Researcher: The target is a ribbon-helix-helix domain-containing protein from Ignavibacteriota.

Target sequence: MIKKIITTVLDPEVKDKLYKYSQENYIPAGKIVANSINEFNNSIKTNRDYKLKFNDFDRIKTETFNCSITEDLFKIVVELSTNLGISKRLLLREIITDFVTQKL

Starting nanobody, numbered sequentially: QVQLQESGGGLVQPGGSLRLSCAASGDLSSYKVVGWYRQAPGHQRELVAVKLGGSLSGYTESVKGRFTISRDNARKMVYLQMNSLKPEDTAVYYCNAANKLSDSGRPGPDSYWGQGTQVTVSS

Predicted complex (target, then binder):
Amino acid sequence: MIKKIITTVLDPEVKDKLYKYSQENYIPAGKIVANSINEFNNSIKTNRDYKLKFNDFDRIKTETFNCSITEDLFKIVVELSTNLGISKRLLLREIITDFVTQKL
Amino acid sequence: QVQLQESGGGLVQPGGSLRLSCAASGDLSSYKVVGWYRQAPGHQRELVAVKLGGSLSGYTESVKGRFTISRDNARKMVYLQMNSLKPEDTAVYYCNAANKLSDSGRPGPDSYWGQGTQVTVSS
Repeated sequence: MIKKIITTVLDPEVKDKLYKYSQENYIPAGKIVANSINEFNNSIKTNRDYKLKFNDFDRIKTETFNCSITEDLFKIVVELSTNLGISKRLLLREIITDFVTQKL
Repeated sequence: QVQLQESGGGLVQPGGSLRLSCAASGDLSSYKVVGWYRQAPGHQRELVAVKLGGSLSGYTESVKGRFTISRDNARKMVYLQMNSLKPEDTAVYYCNAANKLSDSGRPGPDSYWGQGTQVTVSS
């Protein structure tokens, strides 16, 4: 079994909310991230105009966030970032932030 | 490689609308990222709207809900529909085509800029 560690940055409030949800529901953070990746990927593949709320890309106070995901999910992230023309780091920040703020 | 030319700027009253056009001379479809940036006097050039691939749009918070970016690869055009214009939208607007967008919202190296078009919103 092969896992990949991914790294991004999150606003502290988003990171705190993710870990709080993880604790309260007994769901590992990596599973929450996997769900966010799958939901985003599914949404964009149905040819919907998916509209993320890109914050101003400013560097206001963020914290490093790491987790493990499966190699298959990592490949999905790589393909998405390549096709969209953004880094994996930025893509993951936007996906996770959107998921945490809208679904949790 | 691509050359870009913006048009459609002008003077408009608050609450008005403008549609900016960006004509590409070359293969626009080979660039994964197209965007509109703006620069007001005394400010840095900032991202306004970006189209990533064919299906994802991003907007700076101050224009979300008012502006819409679109891209027509067949006609080699990028557009910015600007509604509900405010005085703070006054700036020179630049079109950009790039293969990637940095984490700070700047187009990557080997990107291409137009010369800009002035938008002035005044009462």

Modeller: All structures and binding effects here are computed predictions, with nothing measured experimentally.

Researcher: Could G53F, in the binder's CDR2, give it a tighter hold on the target?

Modeller: No, the predicted hold is far looser. Like glycine, phenylalanine only grazes target N83 and L84, and binder K64 loses contact with target K53. The ring adds bulk without finding a useful surface.

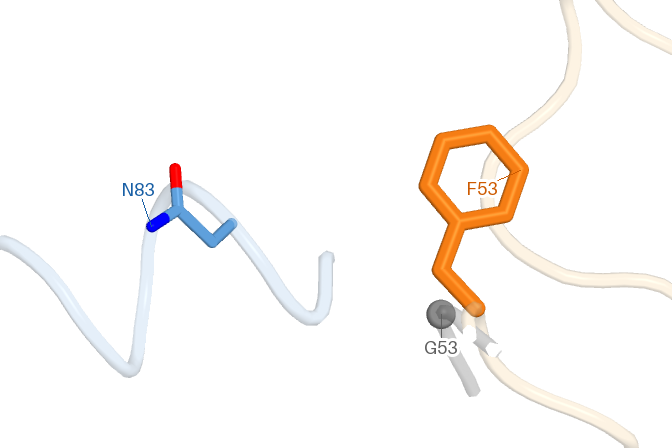
G53F beside target N83, with the old side chain gray, the new one orange and target residues blue, as in all close-ups. Dashes in these pictures mark polar contacts in a single prediction; a bond that most other predictions lack is treated as absent in the text.

Researcher: Is the smaller substitution G53T expected to keep, gain or lose binding?

Modeller: It is likely to lose binding. Threonine adds a hydrogen bond to the backbone of target N83, and binder K32 reaches target L84, so the contacts don't explain the loss. Perhaps this spot needs glycine's flexibility. The starting design remains the best so far.

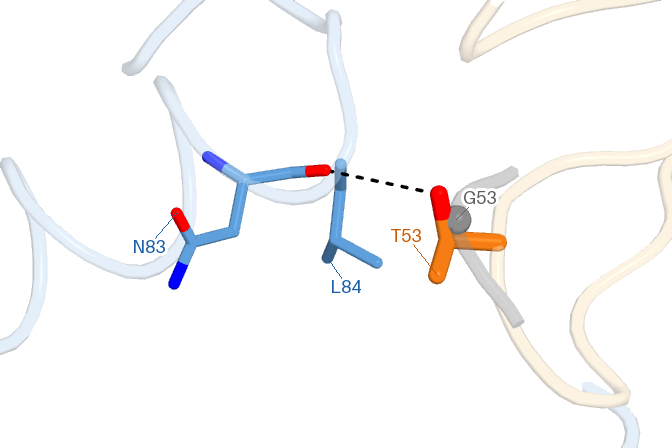
G53T with target N83 and L84.

Researcher: Will the target be bound less tightly after S55N, also in CDR2?

Modeller: No, more tightly, the prediction says. Serine's backbone hydrogen bond with target Y50 goes, as does binder E61's salt bridge with target K53, and asparagine only brushes target R48 and D49. However, binder G53 gains a backbone hydrogen bond with target L84, binder K32 meets that same leucine, and binder L56 reaches target I44. The benefit may come from how these neighbours settle. S55N is carried forward.

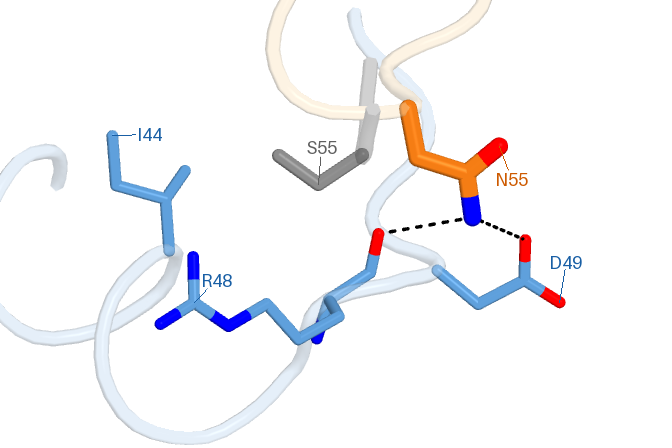
S55N with target I44, R48 and D49.

Researcher: If we add L52I in CDR2, do we lose affinity?

Modeller: Yes, predicted affinity falls. Leucine lies against target L84 and I86, whereas isoleucine trades I86 for F54. The pose shifts, and binder K32 and V33 leave target G85. Both side chains are equally large, so branching nearer the backbone probably spoils the fit.

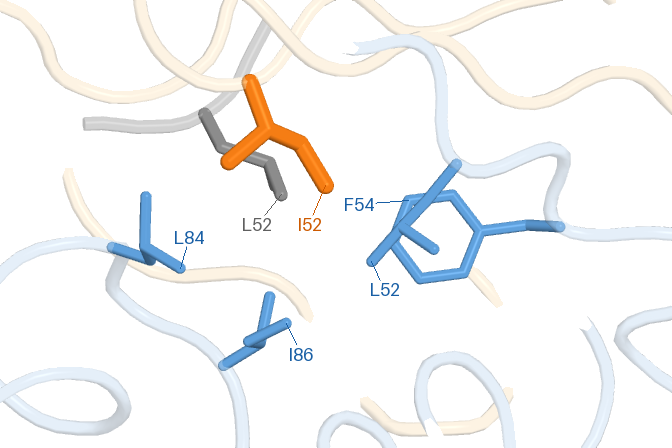
L52I with target L52, F54, L84 and I86.

Researcher: Does binding get worse or better with S57T/Y59D in CDR2?

Modeller: Better, most likely. Threonine keeps serine's backbone hydrogen bond with target L52 but drops the one with Y50. Aspartate gives up tyrosine's contact with target K51, keeps the backbone bond with F54 and adds one with L52, as in pairing between strands. In CDR3, binder L101 gains contact with target F54, and both it and binder D103 gain backbone bonds to target S87. Neither substitution can take the credit alone. Both join S55N in the best design so far.

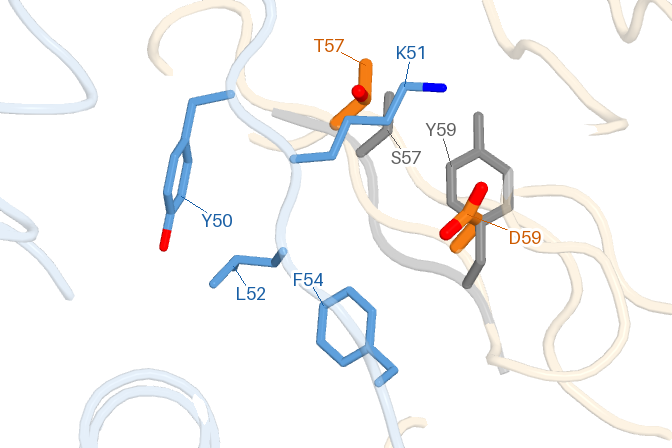
S57T/Y59D with target Y50, K51, L52 and F54.

Researcher: Does L52F/L101V, spanning CDR2 and CDR3, reduce affinity?

Modeller: Yes, it is predicted to reduce it greatly. Phenylalanine exchanges target L84 for F54. The shorter valine loses leucine's hydrophobic contacts with target F54, I86 and L90, along with the backbone bond to S87. The pose shifts and binder G53's bond with target L84 breaks. Either substitution could be responsible.

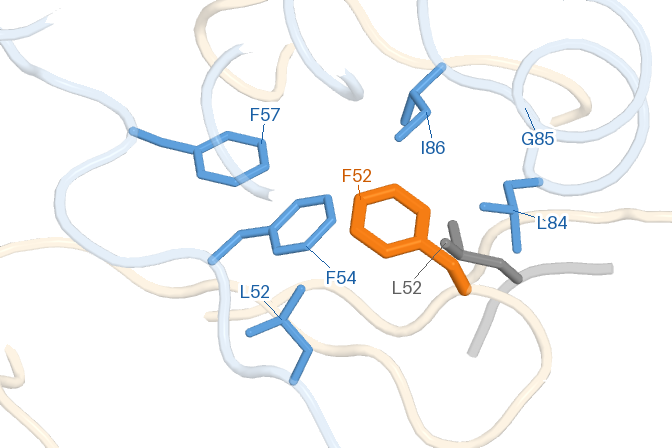
L52F with target F54, L84 and I86.

Researcher: Could L101F/S104N, both in CDR3, tighten the hold?

Modeller: No, the modelled hold is looser. Phenylalanine keeps leucine's partners, and asparagine, like serine, only skims target F57. Elsewhere, binder L56 loses target F40, and binder D103 loses its backbone bond to target S87. The larger ring may nudge the interface, but its effect can't be separated from the asparagine's.

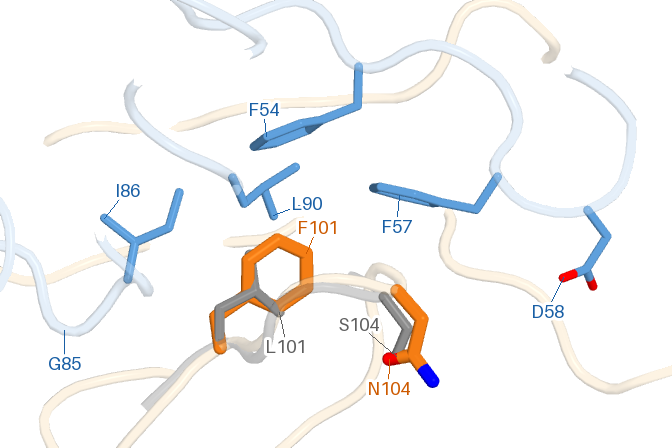
L101F/S104N with target F54, F57, I86 and L90.

Researcher: Should we expect L101I alone to keep, gain or lose binding?

Modeller: It is likely to lose binding. Isoleucine retains target F54 and the backbone bond with G85, but gives up I86, L90 and the bond with S87. In CDR1, binder K32 and V33 also leave target G85. This hydrophobic patch seems to suit leucine's particular shape.

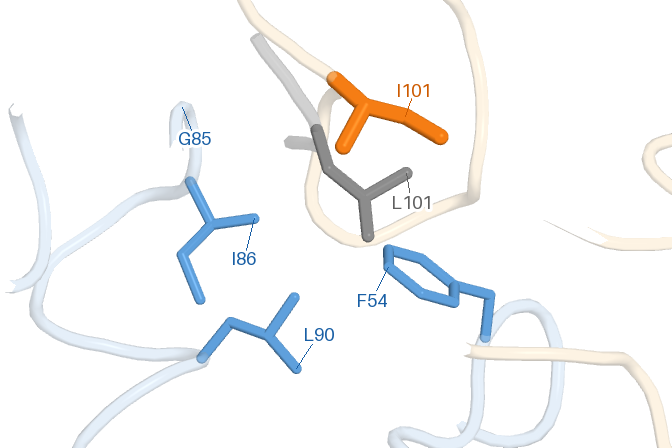
L101I with target F54, G85, I86 and L90.

Researcher: Will the target be held less tightly after G53Y?

Modeller: Yes, far less tightly in the prediction. Tyrosine keeps glycine's backbone bond with target L84 and rests against N83 and L84, but binder K32 and L52 both lose their contact with that leucine. The ring appears to displace more useful neighbours.

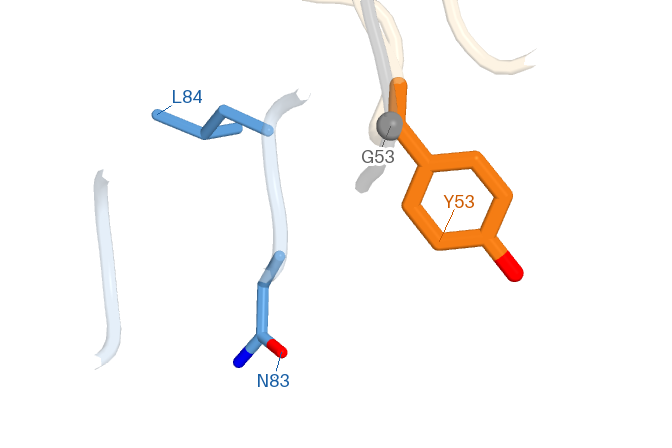
G53Y with target N83 and L84.

Researcher: If we make G53I/D103V, in CDR2 and CDR3, do we lose affinity?

Modeller: Yes, computed affinity falls sharply. Isoleucine forfeits glycine's backbone bond with target L84, which binder L52 also stops touching. Valine adds contact with target L90 and stays against R89, but lacks aspartate's side-chain hydrogen bond to S87 and its negative charge beside that arginine. Both changes plausibly hurt.

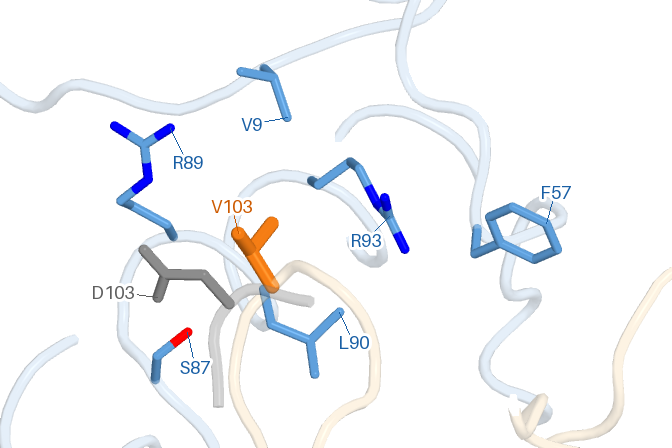
D103V with target S87, R89 and L90.

Researcher: Is binding worse or better with S102D in CDR3?

Modeller: Most likely neither. Serine and aspartate both make only glancing contact with target S87 and L90. Binder K100 gains target G85 and I86, while binder L52 and L101 shed some hydrophobic contacts, and these changes may offset each other. The best design so far keeps its serine.

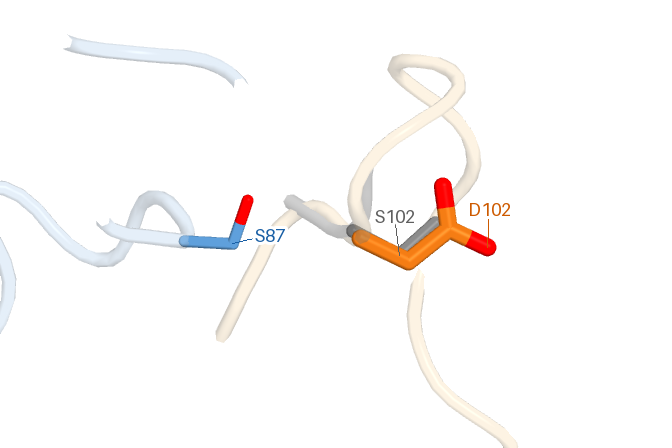
S102D beside target S87.

Researcher: Does L52Y/G53L reduce the binder's affinity?

Modeller: Yes, the predicted drop is large. Tyrosine still meets target L84 and I86, but leucine at 53 loses glycine's backbone bond with L84 and finds no stable partner. Binder L101's bond with target S87 also goes. This fits the other replacements of glycine, though the tyrosine may contribute.

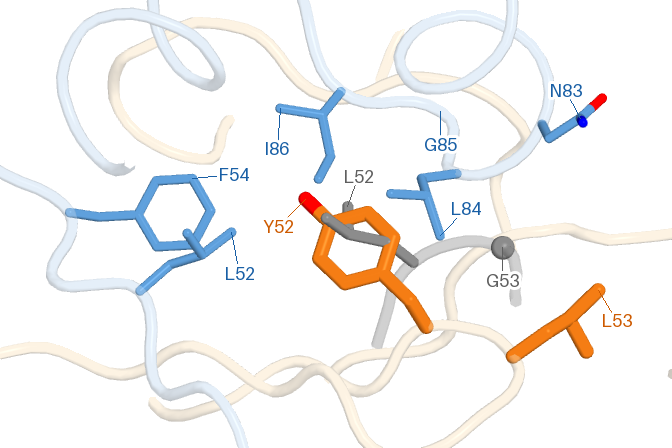
L52Y/G53L with target N83, L84, G85 and I86.

Researcher: Could L56F/N99H, in CDR2 and CDR3, give a tighter hold?

Modeller: No, a much looser one is predicted. Leucine nestles among target F40, I44, Y50, L52 and L84, and phenylalanine keeps all but L52. Histidine, like asparagine, is only in light contact with target G85. Binder K32 loses a hydrogen bond to target T82's backbone, and binder L101 leaves target L90. The ring may fit its pocket poorly, but the histidine could also be to blame.

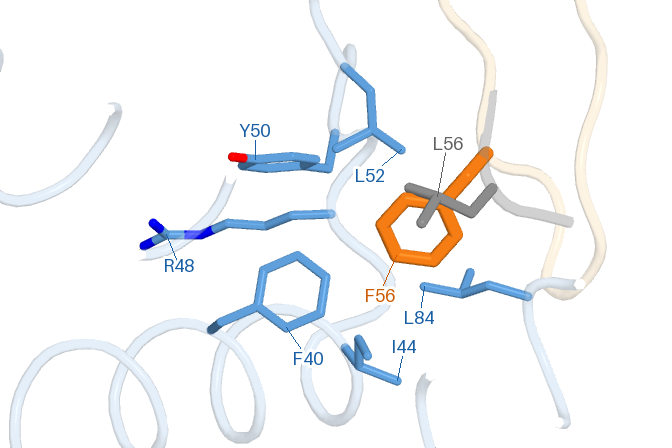
L56F with target F40, I44, Y50, L52 and L84.

Researcher: Is D59S expected to keep, gain or lose binding?

Modeller: It is likely to lose a great deal. Aspartate's backbone bonds with target L52 and F54 disappear, leaving serine just grazing L52. Binder L101 and D103 also lose their backbone bonds to target S87. Serine has the same backbone groups, so the side chain presumably helps position this segment, as the original tyrosine may partly have done.

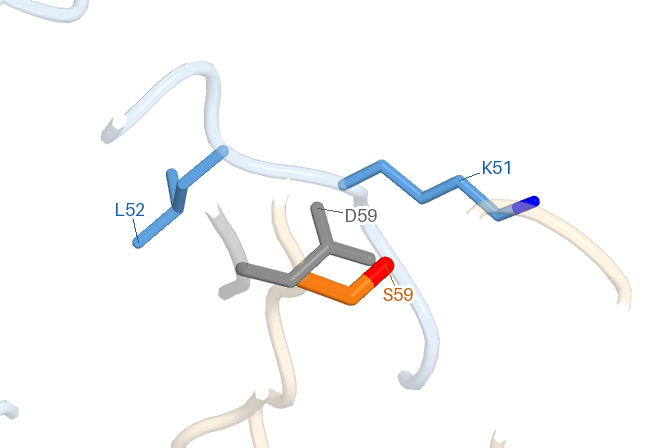
D59S with target K51 and L52.

Researcher: Will the target be bound less tightly after V50E in CDR2?

Modeller: Yes, far less tightly, according to the model. Valine sits against target F54, whereas glutamate forms a salt bridge with target K31 in a different pose altogether. Burying a charge against that aromatic ring is probably too costly for the original pose to survive.

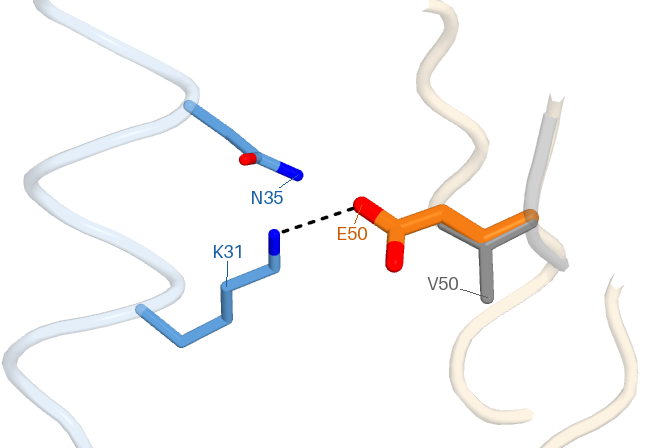
V50E with target K31 and N35, the old binder laid onto the new pose.

Researcher: If we make S104E in CDR3, do we lose affinity?

Modeller: No, we are predicted to gain it, and S104E is carried forward. Serine skims target F57, and glutamate skims F57 and L90. Meanwhile, binder L47 loses target F54, binder D103 loses its backbone bond to target S87, and framework E46 comes near the like-charged target D58. These contacts don't explain the gain.

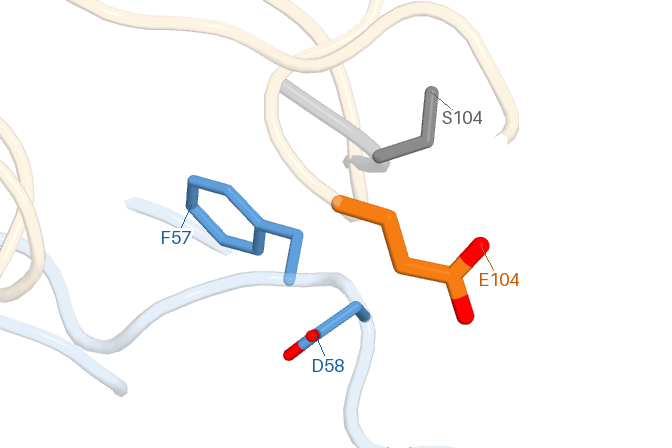
S104E with target F57 and D58.

Researcher: Which design is best overall?

Modeller: S55N/S57T/Y59D/S104E, which is predicted to bind far better than the start, with a confidently modelled interface.

Final sequence: QVQLQESGGGLVQPGGSLRLSCAASGDLSSYKVVGWYRQAPGHQRELVAVKLGGNLTGDTESVKGRFTISRDNARKMVYLQMNSLKPEDTAVYYCNAANKLSDEGRPGPDSYWGQGTQVTVSS

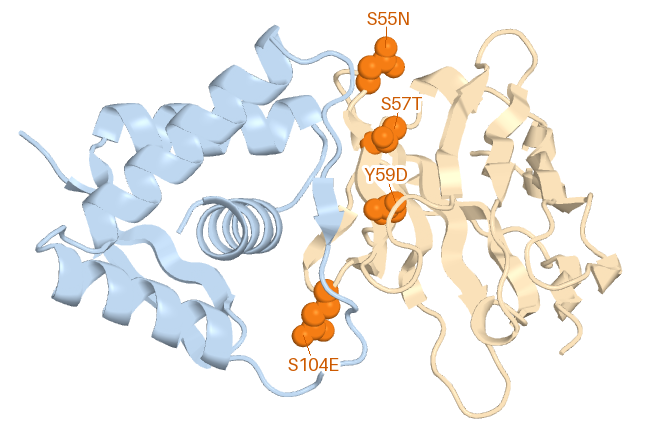
The final complex, with the target pale blue, the binder pale orange and side chains that differ from the start as orange spheres.

Researcher: What does this target want from a binder?

Modeller: The predictions favor well-fitted aliphatic side chains supported by backbone hydrogen bonds. Binder L52 covers target L84 and I86, binder L56 fills the pocket around target F40, I44 and Y50, and binder L101 spans target F54, I86 and L90. Binder V50 also gives target F54 a nonpolar partner.

Binder T57, D59 and E61 pair through their backbones with the target strand from L52 to F54, and glycine at binder 53 lies close against target L84. Aspartate at binder 103 suits target S87 and R89, forming a salt bridge with the arginine in the final design. Asparagine at 55 and glutamate at 104 are favored despite little direct contact, and 102 accepts serine or aspartate.

On the binder, the predictions argue against a side chain at 53, isoleucine at 52 or 101, serine at 59 and a negative charge at 50. Aromatic replacements for the leucines also fare poorly, though they appear only alongside other substitutions.